Biochemist: The target is a bacterial CopG family transcriptional regulator: MPTKSTKQEKNEKKYSNNIYVSPEPRKKLEEIVTEIGYKNGKVMAASAFVRYLIENYGEQAKKKILNNG

The starting antibody Fv, with heavy (HC) and light (LC) chains each numbered sequentially, is: VH: QVQLVESGGGVVQPGRSLRLSCAASGFTDTPSFMHWVRQAPGKGLEWVAVITSYTGNKYYTDSVKGRFTISRDNSKNTLYLQMNTLRAEDTAVYYCARTDLYVSGNTVKLDQVWGKGTTVTVSS VL: DIQMTQSPSSLSASVGDRVTITCRASQSVRRNVNWYQQKPGKAPKLLIYAASNLQSGVPSRFSGSGSGTDFTLTISSLQPEDFATYYCQQDLDYPWTFGGGTKVEIK

Predicted complex (target, then binder):
């Protein structure tokens, strides 16, 4: 019978969900969020922009990849 | 010491082409806009084109779309403006400018550097 | 395209005067207006960005204000080196656009 501590450790291992992005795409991401931050007057975190893309464009991107065969 | 130096201006006939260059030195690798801005004799400033440093997105003012191409060569740290099908209305001093963006606390600030300009004269 | 309309196109002023230049955008540009100074034969110099932020090395007598469509550059006490042409510019939407300029001359 797994303990409550074991289940919490599995949930806390969200570090394994970090995503490496190679330098070239990472620089593009940095530029996009920095320009948004400049125009909005407040720094935008890269993670906030990625979440926005997933929530608003994730399905569209999936469809395009599958259809571009 | 940060610097931008334009070259390639001259006198040409309508319909001809010129390529302007802008050599950059002393800049750090950072999100930036690299621009061309022109000023006809006795007139105001007109933004012509920009290229973004990492995404490479290019934008132009309407009067030059299809005739001018902004580009850069990262190995030479040089910005270009290829000007095709030149017209008399393109006669101007062309400035190269660079805007660097950087995070400072909770805001984004900028540094900006301009070249001295290069003169393009399009006349018969 | 967003048009930027400056007023006045020229003005005459004396050293020590308070000078106000206005700029109106054809649609909201939020706070994304820059102000430039240009002297004859020289490249433009950025004075103010994002409506009200003073660029490093620019004297504190320069200030900017506004948001949306209406923007103002103020020189609190005009100095001899301030006789120049001033331009507003929006950098919210491409293509970026300049105002027509305001020439500040000696009275």
């Amino acid at each position: 019978m797994p303990t409550k501590s074991t289940k919490q450790e599995k949930n806390e291992k969200k570090y394994s969900n970090n995503i490496y992005v190679s330098p070239e795409p990472r620089k593009k991401l940095e530029e996009i969020v920095t320009e948004i931050g400049y125009k909005n007057g407040k720094v935008m975190a890269a993670s906030a922009f990625v979440r926005y893309l997933i929530e608003n464009y994730g399905e569209q991107a999936k469809k395009k990849i599958l259809n571009n065969g | 010491q940060v610097q931008l130096v334009e070259s390639g201006g001259g006198v040409v006939q309508p319909g001809r082409s010129l390529r302007l260059s802008c050599a950059a030195s002393g800049f750090t690798d950072t999100p930036s806009f690299m621009h061309w801005v022109r000023q006809a004799p006795g007139k105001g400033l007109e933004w012509v084109a920009v290229i973004t440093s990492y995404t490479g997105n290019k934008y132009y003012t309407d009067s030059v779309k299809g005739r001018f191409t902004i580009s850069r060569d990262n190995s030479k740290n040089t910005l270009y403006l290829q000007m095709n099908t030149l017209r008399a209305e393109d006669t101007a001093v062309y400035y190269c400018a660079r805007t660097d963006l950087y995070v400072s606390g909770n805001t984004v600030k900028l540094d900006q550097v301009w070249g001295k300009g290069t003169t393009v004269t399009v006349s018969s | 395209d967003i048009q930027m309309t400056q007023s006045p196109s020229s003005l005459s002023a004396s050293v020590g005067d308070r000078v106000t230049i206005t700029c109106r955008a054809s649609q909201s540009v939020r706070r994304n207006v820059n102000w430039y100074q240009q002297k004859p034969g020289k490249a433009p110099k950025l004075l103010i960005y994002a409506a009200s932020n003073l660029q490093s090395g620019v004297p504190s007598r320069f200030s900017g204000s506004g948001s949306g469509t209406d923007f103002t550059l103020t020189i609190s006490s005009l100095q001899p080196e301030d006789f120049a042409t001033y331009y507003c510019q929006q950098d919210l939407d491409y293509p970026w656009t300049f105002g027509g300029g305001t020439k500040v001359e000696i009275k």

Structural biologist: All structures and effects of sequence changes here are computed predictions, not measurements.

Biochemist: What does HC D29K/T55I/T107N do?

Structural biologist: Predicted binding is weaker. In CDR-H1, lysine forfeits HC D29's salt bridge to target K27. In CDR-H2, isoleucine still packs against target K28 and I32 but lacks the hydroxyl that HC T55 offers target E31. Either loss could matter.

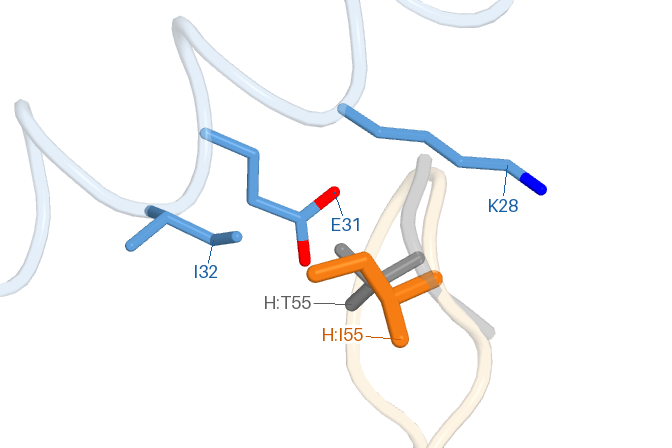
HC T55I beside target K28, E31 and I32, with the old side chain gray, the new orange and the target blue. The close-ups each come from a single predicted structure, whose polar contacts are dashed; a bond that most other predictions lack is treated as absent in the text.

Biochemist: And HC P31Y/T52K/N106F/V108M?

Structural biologist: It ranks about level. HC K52 pairs with target E35, and HC M108 reaches target V43. However, HC N106's backbone hydrogen bond to V43 disappears, as does the salt bridge to target K27. Gains and losses may cancel.

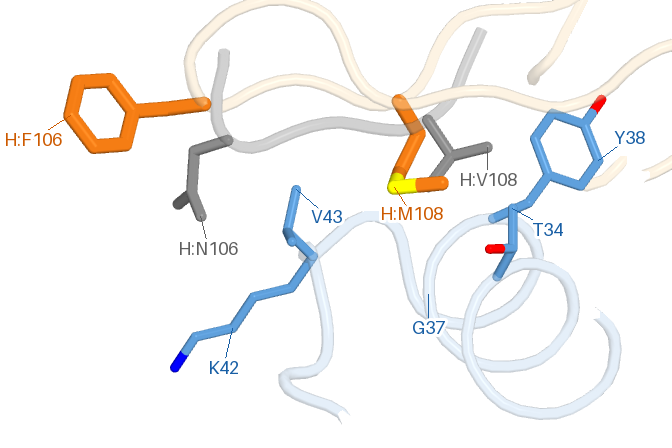
HC V108M/N106F with target T34, G37, Y38, K42 and V43.

Biochemist: What about HC F33D/L101I with LC N34D?

Structural biologist: Computed binding drops sharply, leaving no reliable pose. In the incumbent, HC F33 and L101 both rest against target E35. Replacing the ring with aspartate might repel that glutamate.

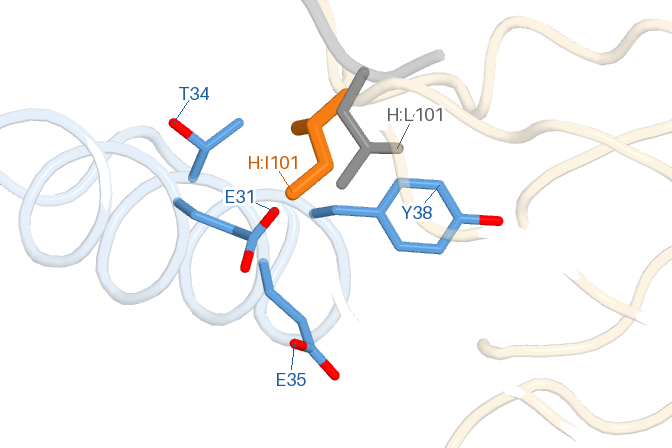
HC L101I, overlaid on the earlier pose, with target E31, T34, E35 and Y38.

Biochemist: How about HC P31V/K109E with LC R30N/R31K?

Structural biologist: Predicted binding hardly changes. HC V31 retains proline's contacts with target E31 and T34, though not E30. LC R30's hydrogen bond to target N40 is lost, while HC T52 gains one to target E31, perhaps compensating.

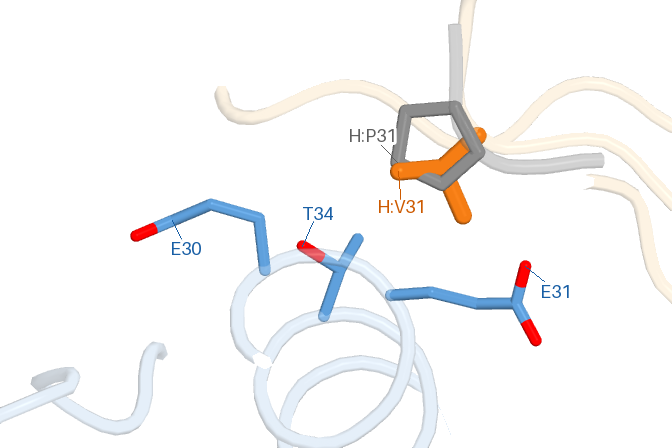
HC P31V with target E30, E31 and T34.

Biochemist: Next, HC T107E/L110F with LC N32F/Y49R?

Structural biologist: That ranks far worse, and its placement is uncertain. HC L110 and LC framework residue Y49 normally flank target Y38, while LC N32 bonds to target K39's backbone. Added bulk or charge may disrupt this cluster.

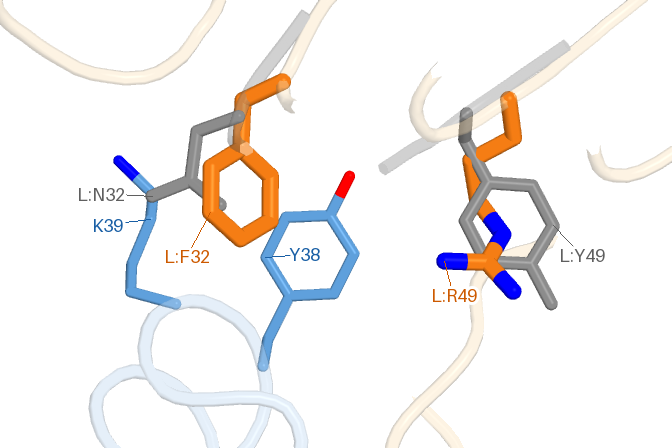
LC N32F/Y49R with target Y38 and K39.

Biochemist: What does HC V108I do alone?

Structural biologist: Computed binding holds steady. This CDR-H3 residue still covers target T34, G37 and Y38 and now reaches V43, while packing elsewhere on target E30 and Y38 slips. The extra carbon seems tolerated but unrewarded.

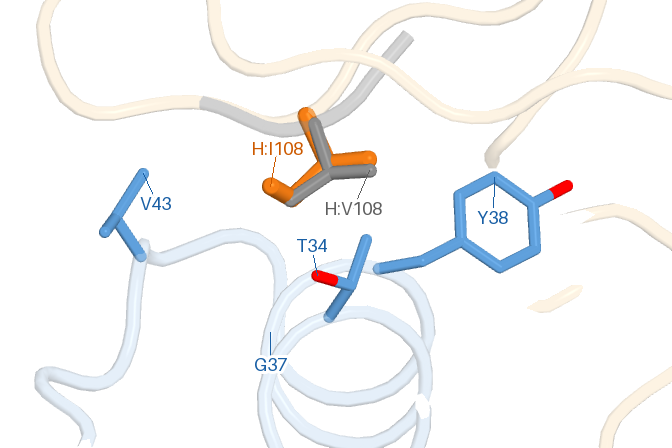
HC V108I with target T34, G37, Y38 and V43.

Biochemist: And HC D29Y/T55K/T107S?

Structural biologist: Predicted binding is much weaker, with no dependable pose. The edits remove the acid that partners target K27 and replace the threonine beside target K28 with lysine, a plausible electrostatic mismatch.

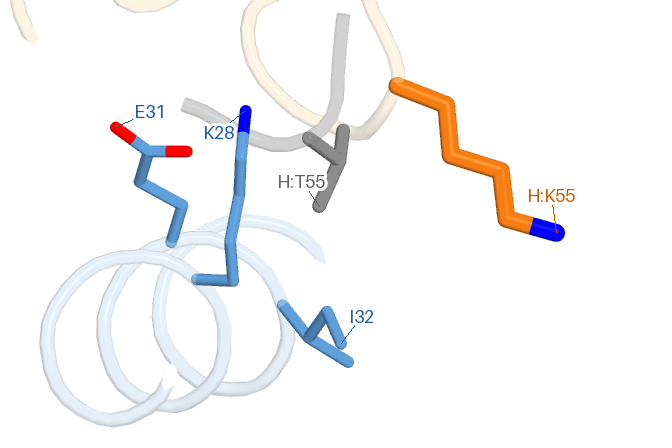
HC T55K with target K28, E31 and I32.

Biochemist: What happens with HC P31V/N57T/D100E?

Structural biologist: Computed binding goes up, making this the incumbent. HC V31 packs on target E30, E31 and T34, as proline does. HC T52 gains a hydrogen bond to target E31, and HC V108 trades target T34 for V43. The other edited positions make no stable contact, so the contacts don't reveal which edit helps.

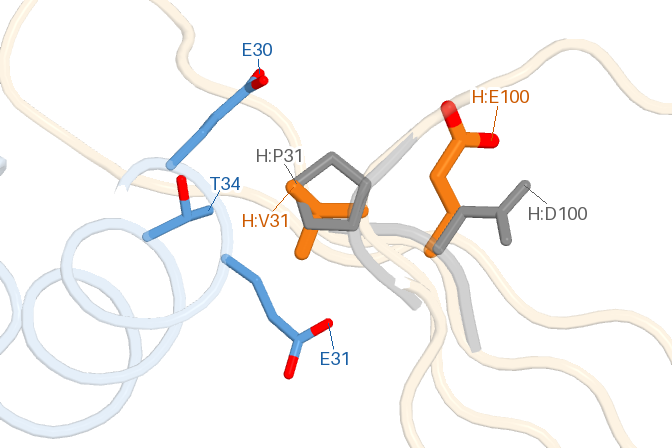
HC P31V/D100E with target E30, E31 and T34.

Biochemist: On that background, HC V103R?

Structural biologist: The ranking barely moves. Arginine preserves valine's contact with target V43 and adds a salt bridge to target E30. The cost of shedding water and immobilizing a long side chain may offset the attraction.

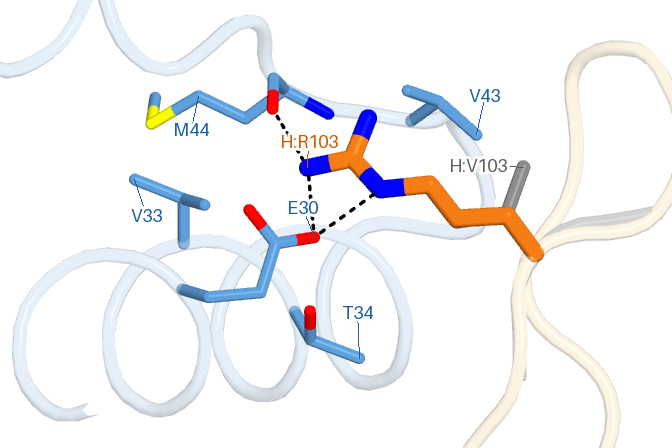
HC V103R with target E30, V33, T34, V43 and M44.

Biochemist: How does HC T55Q/L110V with LC N32E/Y49M fare?

Structural biologist: Far worse in the ranking, and no convincing pose emerges. The edits disturb both the threonine that bonds to target E31 and the residues around target Y38 and K39, so the cause is unresolved.

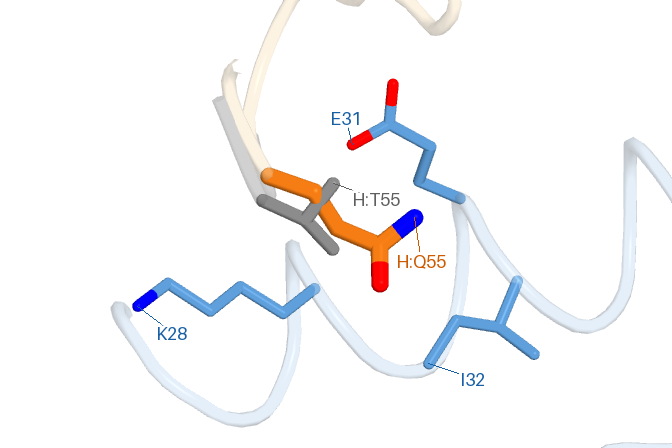
HC T55Q with target K28, E31 and I32.

Biochemist: And LC N32L by itself?

Structural biologist: Predicted binding is stronger, and the edit carries forward. In CDR-L1, asparagine's hydrogen bond to target K39's backbone gives way to leucine packing against target Y38 and K39. LC D91 also loses its hydrogen bond to Y38. Nonpolar contact with the ring and the lysine's hydrocarbon stem apparently outweighs those bonds.

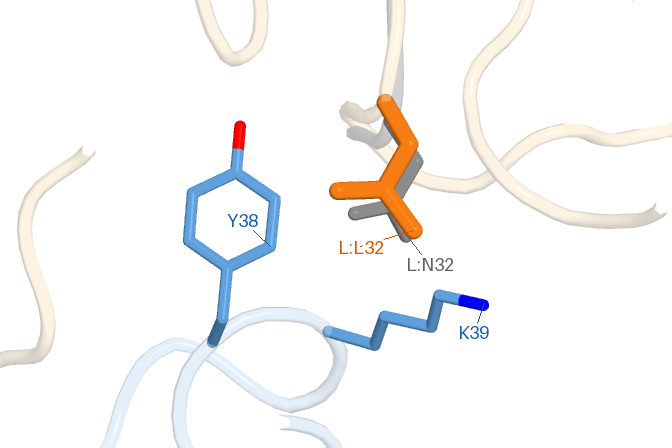
LC N32L with target Y38 and K39.

Biochemist: What about HC F33R/S53Y/V108L with LC D91W?

Structural biologist: Computed binding falls steeply, and the pose becomes unreliable. HC F33's ring no longer lines target E35, while larger side chains replace HC V108 and LC D91 near target Y38. Crowding is possible, but no edit is isolated.

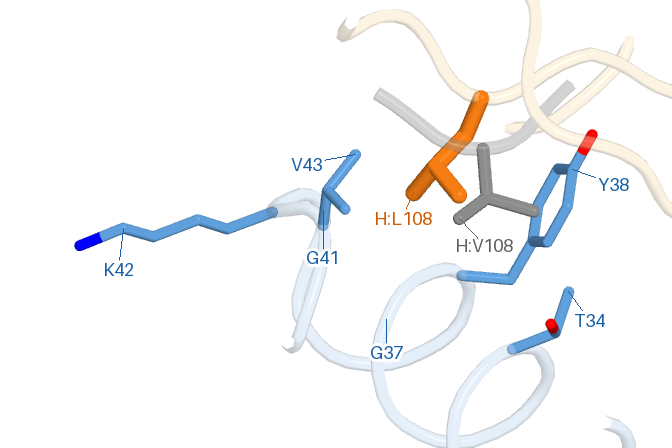
HC V108L with target T34, G37, Y38, G41, K42 and V43.

Biochemist: Then HC V31Y/N106W with LC L92Q?

Structural biologist: It ranks worse, although the edited positions keep their contacts, including backbone bonds to target V43 and K39. Elsewhere, HC S53 loses a hydrogen bond to target E31, and HC T55 stops packing against it. A looser hold on that glutamate may be responsible.

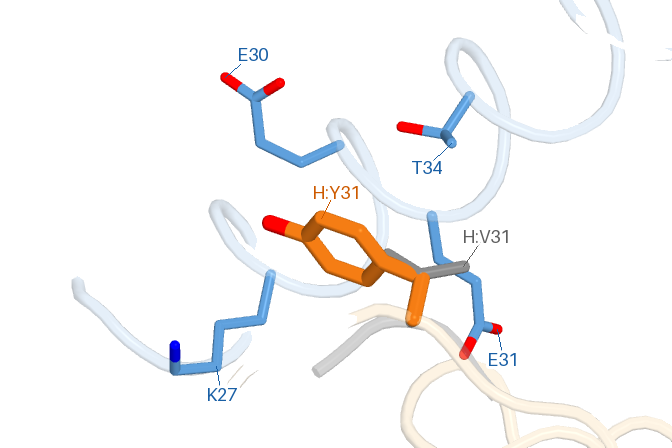
HC V31Y with target K27, E30, E31 and T34.

Biochemist: And HC V31K/T55H/N106F with LC R30N?

Structural biologist: Predicted binding is far weaker. HC K31 retains only target T34, and HC H55 loses target K28 and the side-chain bond to target E31. LC N30 lacks arginine's bonds to target K39 and N40, though that edit appears earlier in a neutral variant.

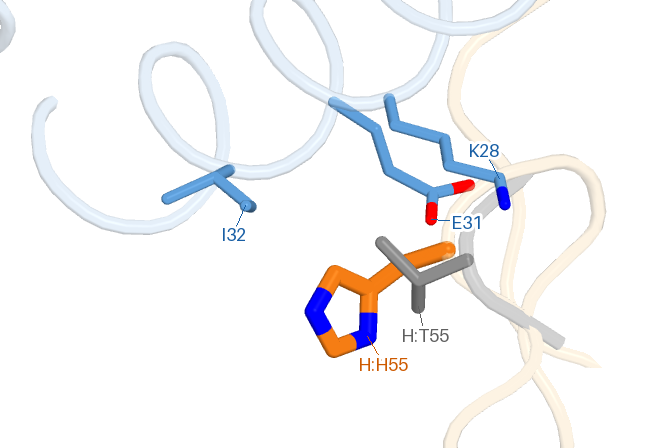
HC T55H with target K28, E31 and I32.

Biochemist: What of HC N106D/L110G with LC R30N/L32N?

Structural biologist: Computed binding goes down a long way. HC D106 keeps the backbone bond to target V43, but glycine and the restored LC N32 strip leucine packing from target Y38, a likely cause. LC R30's bonds vanish too.

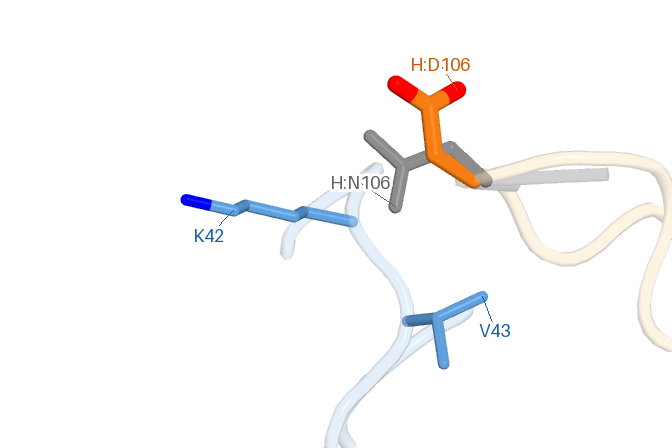
HC N106D with target K42 and V43.

Biochemist: How about HC T52K/S53Y/T107I with LC D93K?

Structural biologist: This ranks better and becomes the incumbent. HC K52 exchanges threonine's hydrogen bond to target E31 for a salt bridge with target E35. HC Y53 keeps only its backbone bond to E31, while HC F33 gains packing there and HC V108 regains target T34. HC I107 and LC K93 make little or no contact. Charge pairing may help, but T52K also occurs in a neutral variant, so credit belongs to the combination.

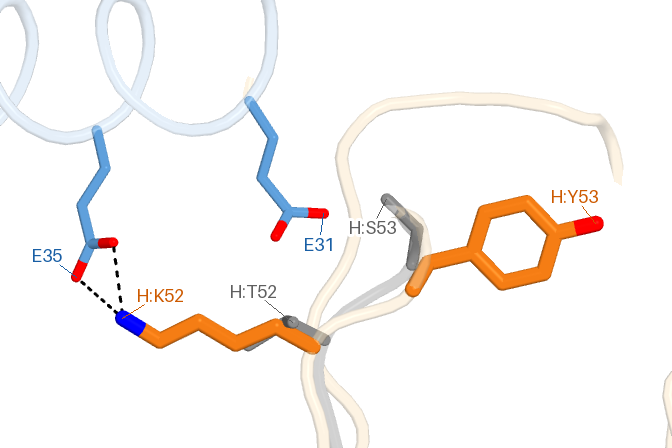
HC T52K/S53Y with target E31 and E35.

Biochemist: And HC V31H/S32T/F33I with LC Y49M?

Structural biologist: Predicted binding is much weaker. HC H31 and LC M49 preserve their predecessors' contacts, and LC D91 bonds to target Y38 again. But HC I33 only grazes target E35, where phenylalanine covers both E31 and E35, suggesting that the ring matters.

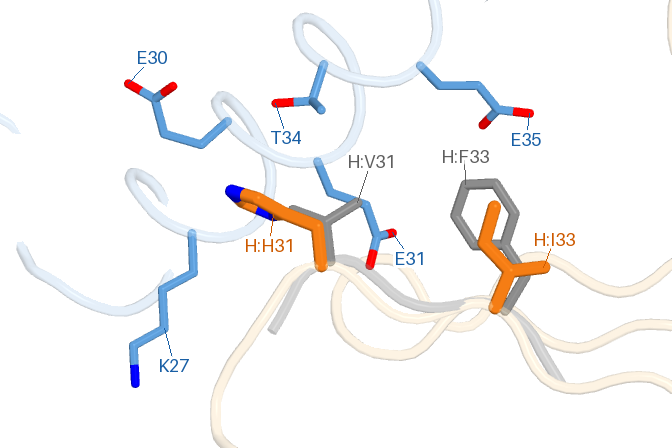
HC V31H/F33I with target K27, E30, E31, T34 and E35.

Biochemist: Which design comes out best overall?

Structural biologist: The one carrying HC P31V/T52K/S53Y/N57T/D100E/T107I and LC N32L/D93K. It ranks far better than the start, with a confidently predicted interface: VH: QVQLVESGGGVVQPGRSLRLSCAASGFTDTVSFMHWVRQAPGKGLEWVAVIKYYTGTKYYTDSVKGRFTISRDNSKNTLYLQMNTLRAEDTAVYYCARTELYVSGNIVKLDQVWGKGTTVTVSS VL: DIQMTQSPSSLSASVGDRVTITCRASQSVRRLVNWYQQKPGKAPKLLIYAASNLQSGVPSRFSGSGSGTDFTLTISSLQPEDFATYYCQQDLKYPWTFGGGTKVEIK

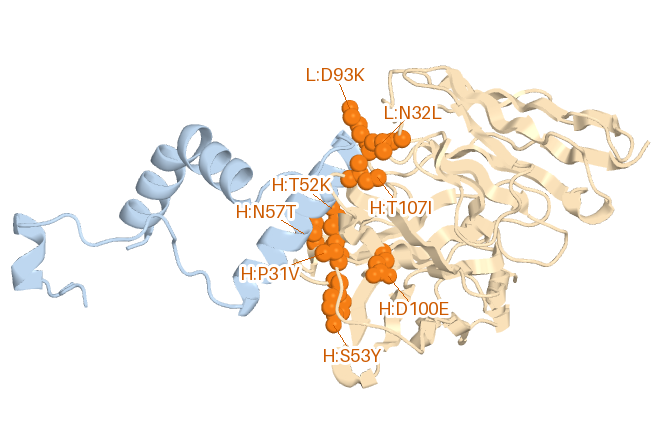
The final complex, with the target pale blue, the binder pale orange and changed side chains as orange spheres.

Biochemist: So what does this target want from a binder?

Structural biologist: The predictions favor polar partners along its helix and nonpolar packing near the helix's end. HC D29 and K52 supply opposite charges to target K27 and E35. Target E31 takes backbone bonds from HC residues 53 to 55 and the hydroxyl of HC T55, with HC V31, F33 and Y54 packed alongside.

Target Y38 appears to suit aliphatic neighbors, namely HC L101, V108 and L110 and LC L32, plus LC Y49's ring. That LC leucine is the only individually demonstrated predicted gain. Backbone bonds from LC L92 to target K39 and HC N106 to target V43 complete the interface, with LC R30 reaching target K39 and N40.

The predictions discourage replacing HC F33, T55 or L110, or LC Y49: every variant doing so ranks worse, though always with accompanying edits. Simply adding a contact, as HC V103R and V108I do, need not strengthen predicted binding.